The starting design is an antibody Fv set against a mostly helical face of the transcription antitermination protein NusB from a Gammaproteobacteria bacterium.

Target sequence: MSLKPSHRRKARHYAVQAIYQWQMSGNELADIENQFIETINPKKVEVPFFLELLRGTLTQLNELDETIKPHVDREVDLIDPVERAILRLSVFELSQRHDIPYKVVINEALELAKIFGAEEGHKYVNGVLDKVAKQLRPLEIRT

Starting design: VH: QITLKESGPTLVKPTQTLTLTCTVSGFSLTKYGVHWIRQPPGKALEWLGVILSNGNKQYNAAFMSRLTITKDNSKNQVVLTMNNMDPVDTATYYCARLSSKTLQLAYWGQGTLVTVSS VL: DIQMTQSPSSLSASVGDRVTITCKASQDVVLMLAWYQQKPGKAPKLLIYDVDRRFTGVPDRFSGSGYGTDFTFTISSLQPEDIATYFCQQMILFRYTFGQGTKLEIK

Predicted complex (target, then binder):
Amino acid sequence: MSLKPSHRRKARHYAVQAIYQWQMSGNELADIENQFIETINPKKVEVPFFLELLRGTLTQLNELDETIKPHVDREVDLIDPVERAILRLSVFELSQRHDIPYKVVINEALELAKIFGAEEGHKYVNGVLDKVAKQLRPLEIRT
Amino acid sequence: QITLKESGPTLVKPTQTLTLTCTVSGFSLTKYGVHWIRQPPGKALEWLGVILSNGNKQYNAAFMSRLTITKDNSKNQVVLTMNNMDPVDTATYYCARLSSKTLQLAYWGQGTLVTVSS
Amino acid sequence: DIQMTQSPSSLSASVGDRVTITCKASQDVVLMLAWYQQKPGKAPKLLIYDVDRRFTGVPDRFSGSGYGTDFTFTISSLQPEDIATYFCQQMILFRYTFGQGTKLEIK
């Protein structure tokens, strides 16, 4: 039926968990994808968006990391794994989903950091994404 | 067939270190992580930690100062070490593995009761 | 961490009754909620995953529902073999938190 904002938000929640699992375990993308597809309830989650987020982030990892790198004080692989997964996901959205306003992408990233991250992690994520958004969405930000 | 079995001492004195071994069969430790969970008598299950397929670890914050999980992939063994045992640590200790389909703890060992007392 | 609080802590019911157990999360962030059955002296058995999906081999009388912070486990028609402790469990980033359990007895 019609897809709801809550279904899209849940897709981001699952995508962060899948990306985190990939970062920590080293399991192949295909295996992780199959686990989540078989688990996710499609009545509650926008599965096509989840797949886009997961596949898009992990297949473009080098480009996403190069976009993040100028705006952080350390190598991307040294960033806290939760914050790293959120940054990678959110930069994918900023770079590839121009139909989603940058304010929405950043707000959803902050909520992910509050749910999954340590205290104060959302401030770090916000600071990095504000800089990345200026780079990736300069025209959108001017208004 | 997937099996996990806990082994180790059933009685430990306060301040001593507990070492438990989980021996697995029917799957590879290079493909699946192993979790440790305990249950004090009459109380809720408490997740202790996991060692993932690649050797990375994640511990429950409440236990991380005393807890170490290691493994030997070739021996199919995962080892839990918990320092400075106290009578409140008396519990049945389980090792478990996720179902790849559900991402939930579907395969459990039988558990081993560890009593901590003088 | 997210805490899971179950109600009731114990429950007596007759064979054939509808049994309902609730689990409340401390925050509206639970992704994967599971229900387990544990009989005395045995390891837990997974019944329900992702809020409302039955694990392989689980009879149709067991069901789950819920959204947000409030989750419900139901046995539609209690059978004698259902005597056990039931508990919910949430998982975020491979960290698992369990409810304190509900001991179910037959009258």
């Amino acid at each position: 039926m019609s897809l709801k904002p809550s279904h899209r938000r849940k897709a981001r929640h699952y995508a962060v968990q899948a990306i985190y699992q990939w970062q920590m375990s080293g399991n192949e993308l295909a295996d992780i994808e199959n686990q989540f597809i078989e688990t996710i309830n499609p009545k509650k989650v926008e599965v096509p968006f989840f797949l886009e987020l997961l596949r898009g982030t992990l297949t473009q990892l080098n480009e996403l990391d190069e976009t993040i790198k100028p705006h952080v004080d350390r190598e991307v692989d040294l960033i806290d794994p939760v914050e790293r997964a959120i940054l990678r996901l959110s930069v994918f959205e900023l770079s590839q989903r121009h139909d989603i306003p940058y304010k929405v992408v950043i707000n959803e990233a902050l909520e992910l950091a509050k749910i999954f991250g340590a205290e104060e992690g959302h401030k770090y994520v916000n600071g990095v994404l504000d800089k990345v958004a200026k780079q990736l969405r300069p025209l959108e930000i001017r208004t | 067939q997937i099996t996990l079995k806990e082994s180790g001492p059933t009685l430990v004195k306060p301040t001593q270190t507990l070492t438990l071994t989980c021996t697995v069969s029917g799957f590879s430790l290079t493909k699946y992580g192993v979790h440790w969970i305990r249950q004090p008598p009459g109380k809720a299950l408490e997740w202790l930690g996991v060692i993932l397929s690649n050797g990375n670890k994640q511990y429950n914050a409440a236990f991380m100062s005393r807890l170490t999980i290691t493994k030997d992939n070739s021996k199919n063994q995962v080892v839990l070490t918990m320092n400075n045992m106290d009578p409140v640590d008396t519990a049945t200790y389980y090792c478990a593995r996720l179902s790849s389909k559900t991402l939930q703890l579907a395969y459990w060992g039988q558990g081993t009761l560890v009593t901590v007392s003088s | 961490d997210i805490q899971m609080t179950q109600s009731p802590s114990s429950l007596s019911a007759s064979v054939g009754d509808r049994v309902t157990i609730t689990c409340k999360a401390s925050q509206d962030v639970v992704l994967m909620l599971a229900w387990y059955q544990q009989k005395p002296g045995k390891a837990p058995k997974l019944l329900i995953y992702d809020v409302d999906r039955r694990f392989t081999g689980v009879p149709d009388r067991f069901s789950g529902s819920g959204y947000g912070t409030d989750f419900t486990f139901t046995i539609s028609s209690l059978q004698p073999e259902d005597i056990a402790t039931y508990f919910c469990q949430q998982m975020i980033l491979f960290r698992y938190t369990f409810g304190q359990g509900t001991k179910l007895e037959i009258k």

All structures here are predicted, and every outcome is computed from their interfaces rather than measured. Numbering runs sequentially along each chain. Binder residues are marked heavy or light, and unmarked residues belong to the target.

Heavy CDR-H2 lies against target Y20, M24, S25 and N27, mostly through hydrogen bonds, while CDR-H3 meets Q35, F36 and T39. Light CDR-L1 and CDR-L3 cover a largely nonpolar surface that includes Y14, Y20, I115 and F116. CDR-L2 adds polar contacts around N41 and K44.

The first mutant is heavy T102I, in CDR-H3, where the threonine only grazes target T39. Following this change, the complex is predicted to be far more stable, and the mutant becomes the running best. The isoleucine rests against E38, and the backbone hydrogen bond to T39 passes from heavy K101 to heavy L103. The larger nonpolar side chain probably covers the aliphatic part of the glutamate and helps seat the loop.

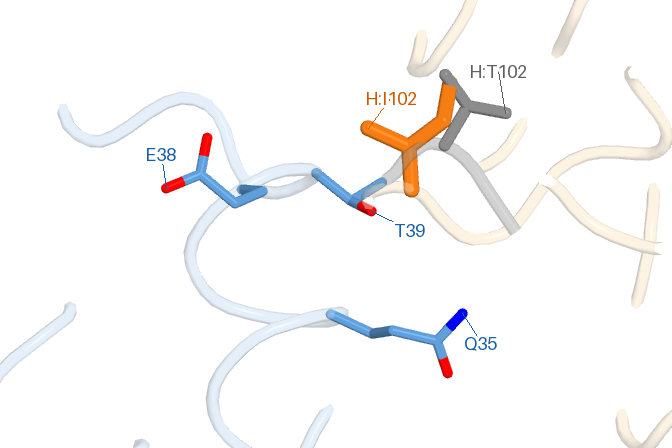
Heavy T102I beside target Q35, E38 and T39, with the old side chain gray, the new one orange and target residues blue. Dashes in these pictures mark polar contacts in a single prediction; some don't hold up in repeat predictions, and the text doesn't count them.

Heavy N56L/light D50W changes two polar residues. Heavy N56, in CDR-H2, hydrogen bonds to the M24 backbone, while light D50, in CDR-L2, bonds to Y14 and the N41 backbone and lies against T39. Where these changes are made, predicted affinity drops steeply. The mutant cannot be placed reliably on the target, so its contacts are unknown. Lost hydrogen bonds or crowding by tryptophan could be responsible.

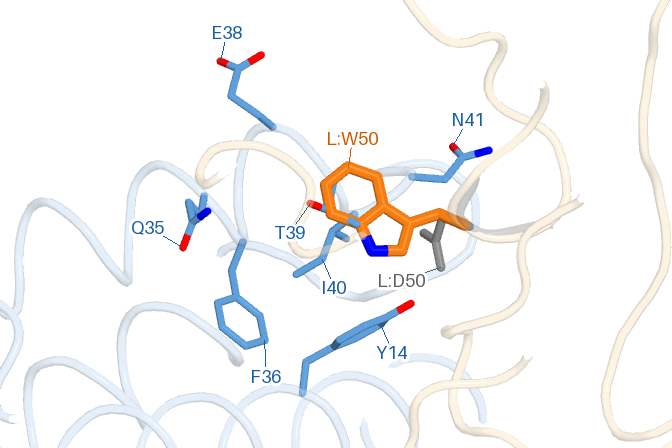
Light D50W, laid onto the earlier design's pose, near target Y14, T39, I40 and N41.

Heavy K101H replaces a CDR-H3 lysine that only brushes N34, Q35, E38 and T39. Predicted affinity is essentially unaltered, and the lysine stays. Histidine skims the same four residues, and light L31 loses a backbone hydrogen bond to Y14. Neither side chain seems to contribute much here.

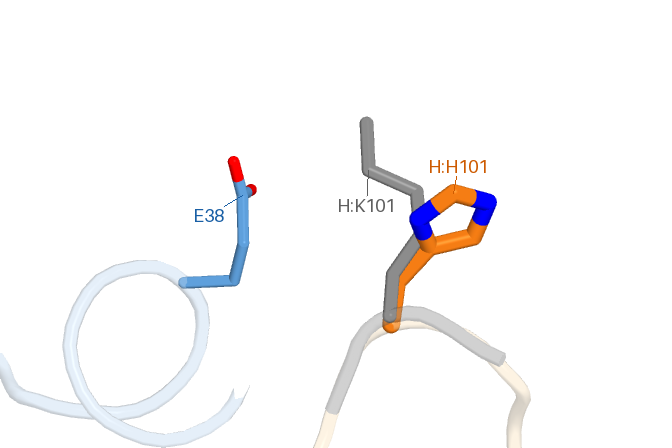
Heavy K101H beside target E38.

Heavy N56I/Q58M alters two CDR-H2 amides: the asparagine bonded to the M24 backbone, and a glutamine that both touches Y20 and hydrogen bonds to it. As far as modelled binding goes, the pair is detrimental. Both new side chains contact M24, and the methionine also meets Y20, but the two hydrogen bonds are gone. Nonpolar contact apparently does not repay their loss, though the cost cannot be divided between the changes.

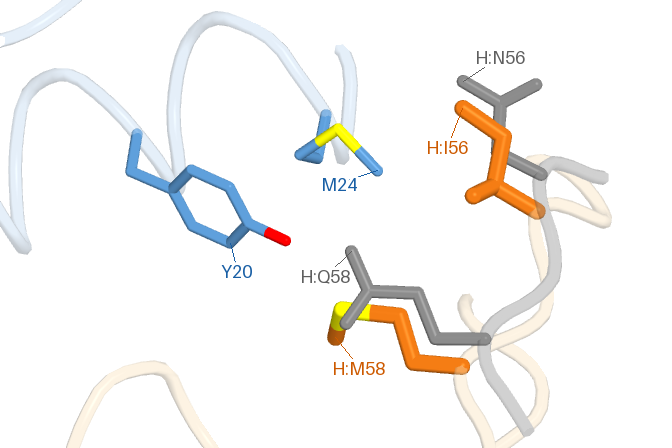
Heavy N56I/Q58M with target Y20 and M24.

Light M91N, in CDR-L3, replaces a methionine that hardly reaches Q17. The binder bearing it is predicted to outperform the running best, and the change is carried forward. The backbone of light N91 now hydrogen bonds to Q17. Nearby, light Q27 and light D28 engage I115, and light M32 trades F36 for H13, while hydrogen bonds from light L31 to Y14 and light D50 to N41 disappear. Since the bond to Q17 uses the binder's backbone, the benefit may come from how the loops settle.

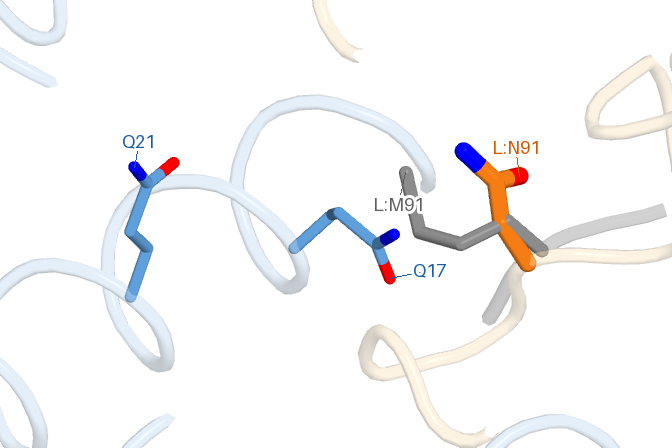
Light M91N with target Q17 and Q21.

Heavy S53A removes a CDR-H2 hydroxyl that hydrogen bonds to N27. Following this change, the modelled complex is about equally stable, and the serine is kept. Alanine makes no lasting contact with the target, which suggests that the bond to N27 is dispensable.

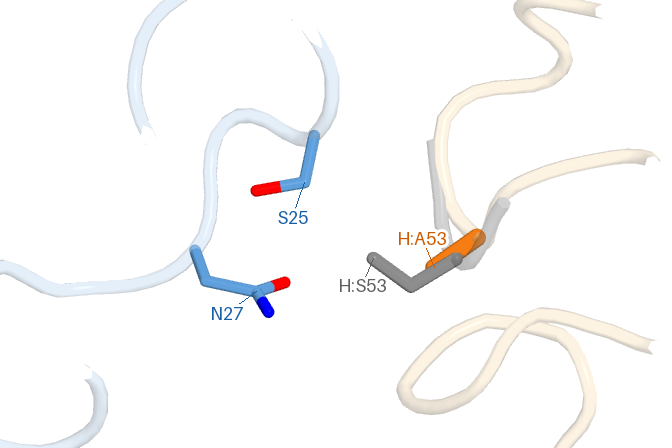
Heavy S53A with target S25 and N27.

Heavy N54Q lengthens a CDR-H2 side chain that sits against S25 and hydrogen bonds to the backbones of M24 and S25. Where it is made, computed affinity falls sharply. Glutamine touches S25 and G26 but makes neither bond, and heavy Q58 loses its hold on Y20 and M24. One extra methylene likely carries the amide past its partners.

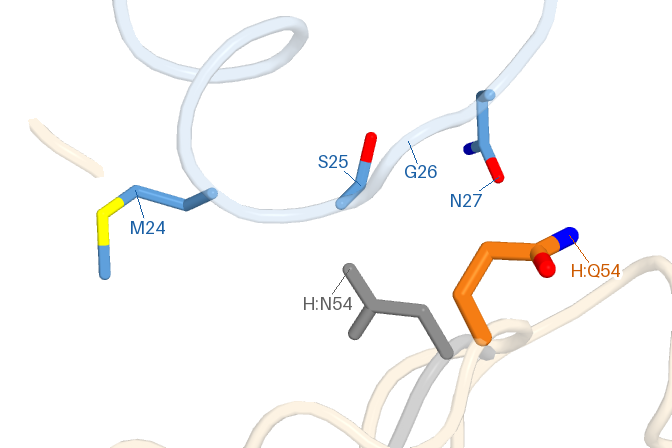
Heavy N54Q with target M24, S25, G26 and N27.

Heavy N54Y puts an aromatic ring in place of that same asparagine, with its bonds to M24 and S25. Predicted affinity is severely compromised. No dependable pose emerges, but together the two substitutions suggest that this site needs a short amide to meet the target backbone.

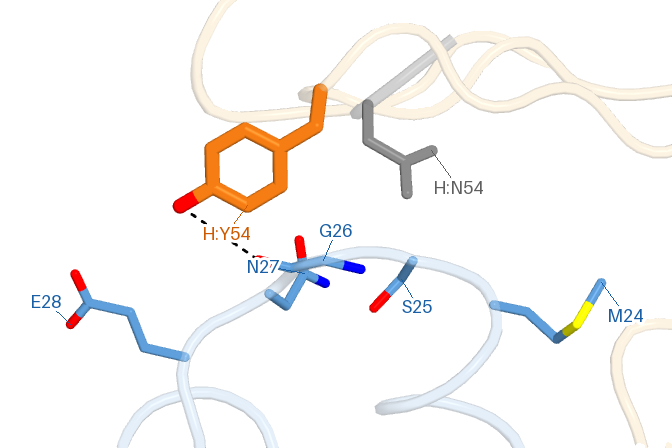
Heavy N54Y with target M24 through E28.

Light F94Y adds a hydroxyl to a CDR-L3 ring lying against Q17 and Q21. For predicted binding, the change is detrimental. Tyrosine contacts Y20 and Q21, light R95 switches its hydrogen bond from Y20 to the F116 backbone, and heavy Q58 loses packing against Y20 and M24. The hydroxyl may disturb the arrangement of both chains around Y20.

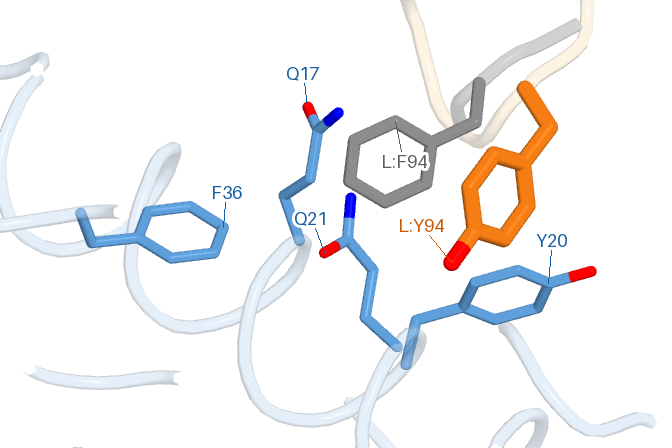
Light F94Y with target Q17, Y20, Q21 and F36.

Heavy I102T/light R95P changes the isoleucine resting on E38 and the CDR-L3 arginine bonded to Y20. The binder bearing both is predicted to underperform the running best by a wide margin. Its placement is too uncertain to read contacts from. Undoing heavy T102I plausibly explains much of the loss. Proline could also distort CDR-L3, but its effect is not isolated.

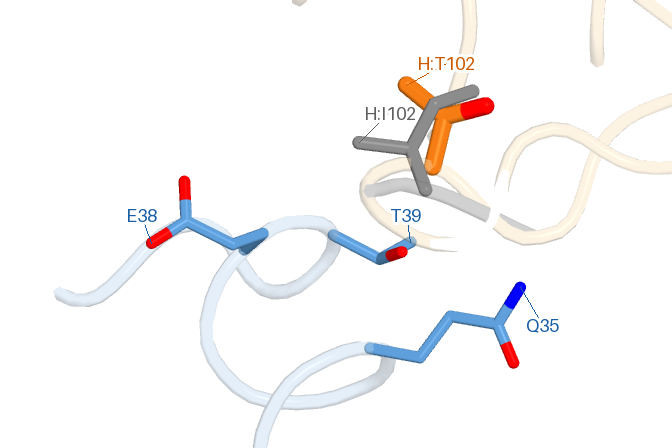
Heavy I102T, laid onto the earlier design's pose, with target Q35, E38 and T39.

Heavy L103V/light L31E replaces two leucines. The heavy one, in CDR-H3, contacts Q35, F36 and T39, and the light one, in CDR-L1, contacts K10, Y14 and K44. Following these changes, the complex is predicted to be far less stable. Valine retains Q35, F36 and the backbone bond to T39. Glutamate forms salt bridges with both lysines but leaves Y14, and neighbouring CDR-L1 contacts with H13 and I115 are lost. The salt bridges may be poor compensation for nonpolar packing, although neither change is tested alone.

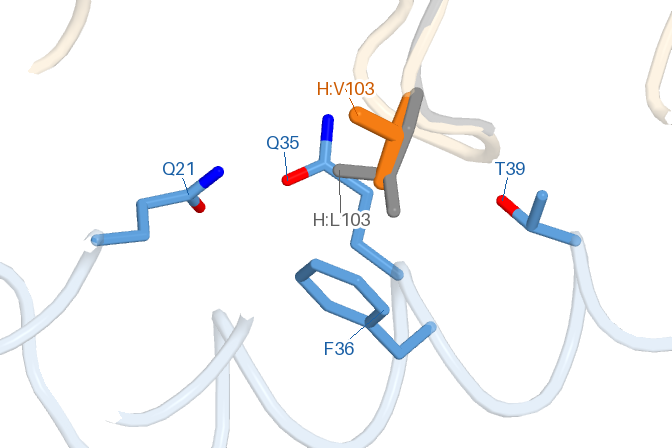
Heavy L103V with target Q21, Q35, F36 and T39.

Light D28F replaces a CDR-L1 aspartate that leans on I115. Where this change is made, expected affinity plunges. The phenylalanine finds no steady partner, light Q27 loses its bond to the I115 backbone, and light L31 parts from K44. Despite the nonpolar target residue nearby, the ring seems to unsettle the loop without adding contact of its own.

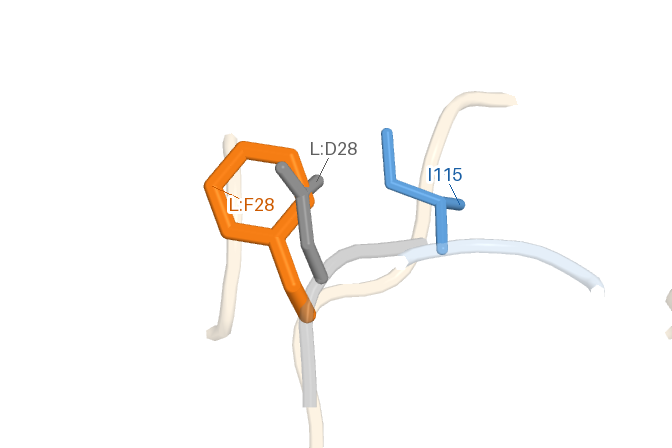
Light D28F beside target I115.

Light D52T changes a CDR-L2 aspartate that hydrogen bonds to N41 and forms a salt bridge with K44. Computed affinity is heavily compromised. Threonine loses both interactions and only grazes N41, probably because it has neither the charge nor the reach of the carboxylate.

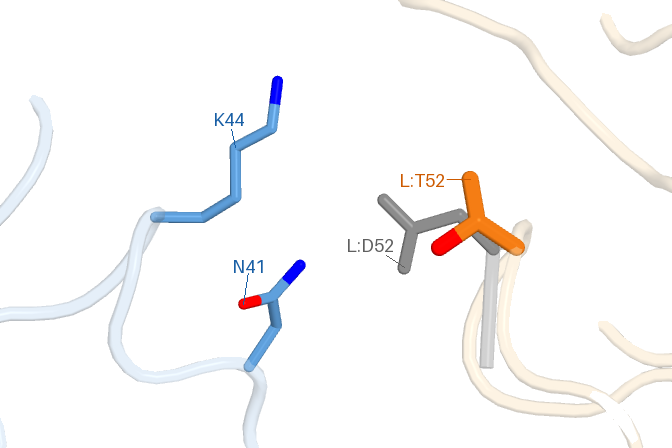
Light D52T with target N41 and K44.

Heavy L52W/L103V changes the CDR-H2 leucine lying on M24 and S25, along with the CDR-H3 leucine on Q35, F36 and T39. As far as predicted binding goes, the pair is beneficial, and both changes join the running best. Tryptophan covers M24 and S25, while valine keeps Q35, F36 and the backbone bond to T39. Heavy S53 and heavy N54 each gain a hydrogen bond to the S25 backbone, though light Q27 and light R95 lose theirs to I115 and Y20. The larger ring may seat CDR-H2 more snugly, but the credit belongs to the pair. Valine being acceptable here points toward light L31E as the earlier liability.

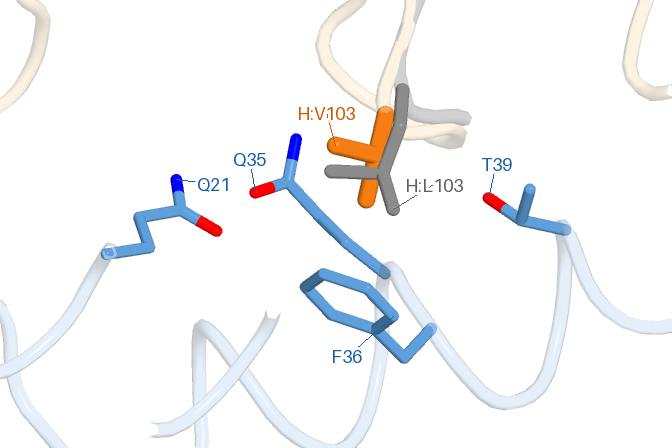
Heavy L103V among target Q21, Q35, F36 and T39.

Heavy K31S shortens a CDR-H1 lysine in glancing contact with N27. The binder bearing it is predicted to perform like the running best, and the change is not kept. Serine is just as marginal at N27, and light R95 regains its bond to Y20 without evident benefit. The position appears peripheral.

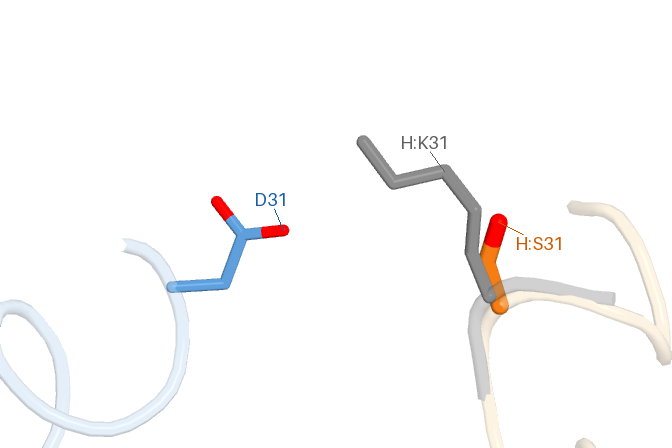
Heavy K31S with target D31.

The best design overall carries heavy L52W/T102I/L103V and light M91N. It has a confidently modelled interface and is predicted to bind far better than the start.

Final design: VH: QITLKESGPTLVKPTQTLTLTCTVSGFSLTKYGVHWIRQPPGKALEWLGVIWSNGNKQYNAAFMSRLTITKDNSKNQVVLTMNNMDPVDTATYYCARLSSKIVQLAYWGQGTLVTVSS VL: DIQMTQSPSSLSASVGDRVTITCKASQDVVLMLAWYQQKPGKAPKLLIYDVDRRFTGVPDRFSGSGYGTDFTFTISSLQPEDIATYFCQQNILFRYTFGQGTKLEIK

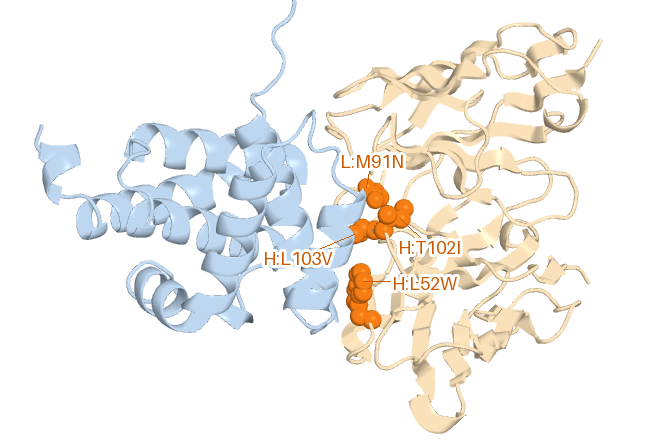
The whole final complex, with the target pale blue, the binder pale orange and side chains that differ from the start as orange spheres.

On the heavy chain, the predictions favor amides that fit their partners closely: above all heavy N54 on the backbone of M24 and S25, supported by heavy N56 and heavy Q58 at M24 and Y20. They also favor nonpolar packing from heavy I102 on E38 and, as a pair, heavy W52 over M24 and S25 with heavy V103 against Q35 and F36. Heavy positions 31, 53 and 101 tolerate the substitutions tried.

On the light chain, they favor the carboxylate of light D52 at N41 and K44, asparagine at light 91 near Q17, and phenylalanine at light 94 beside Y20 and Q21. Light L31 and light D50 look worth keeping against Y14, though that evidence comes from paired changes. The predictions argue against lengthening heavy N54, putting a bulky ring at light 28, or trading well-placed hydrogen bonds at M24 and Y20 for nonpolar bulk.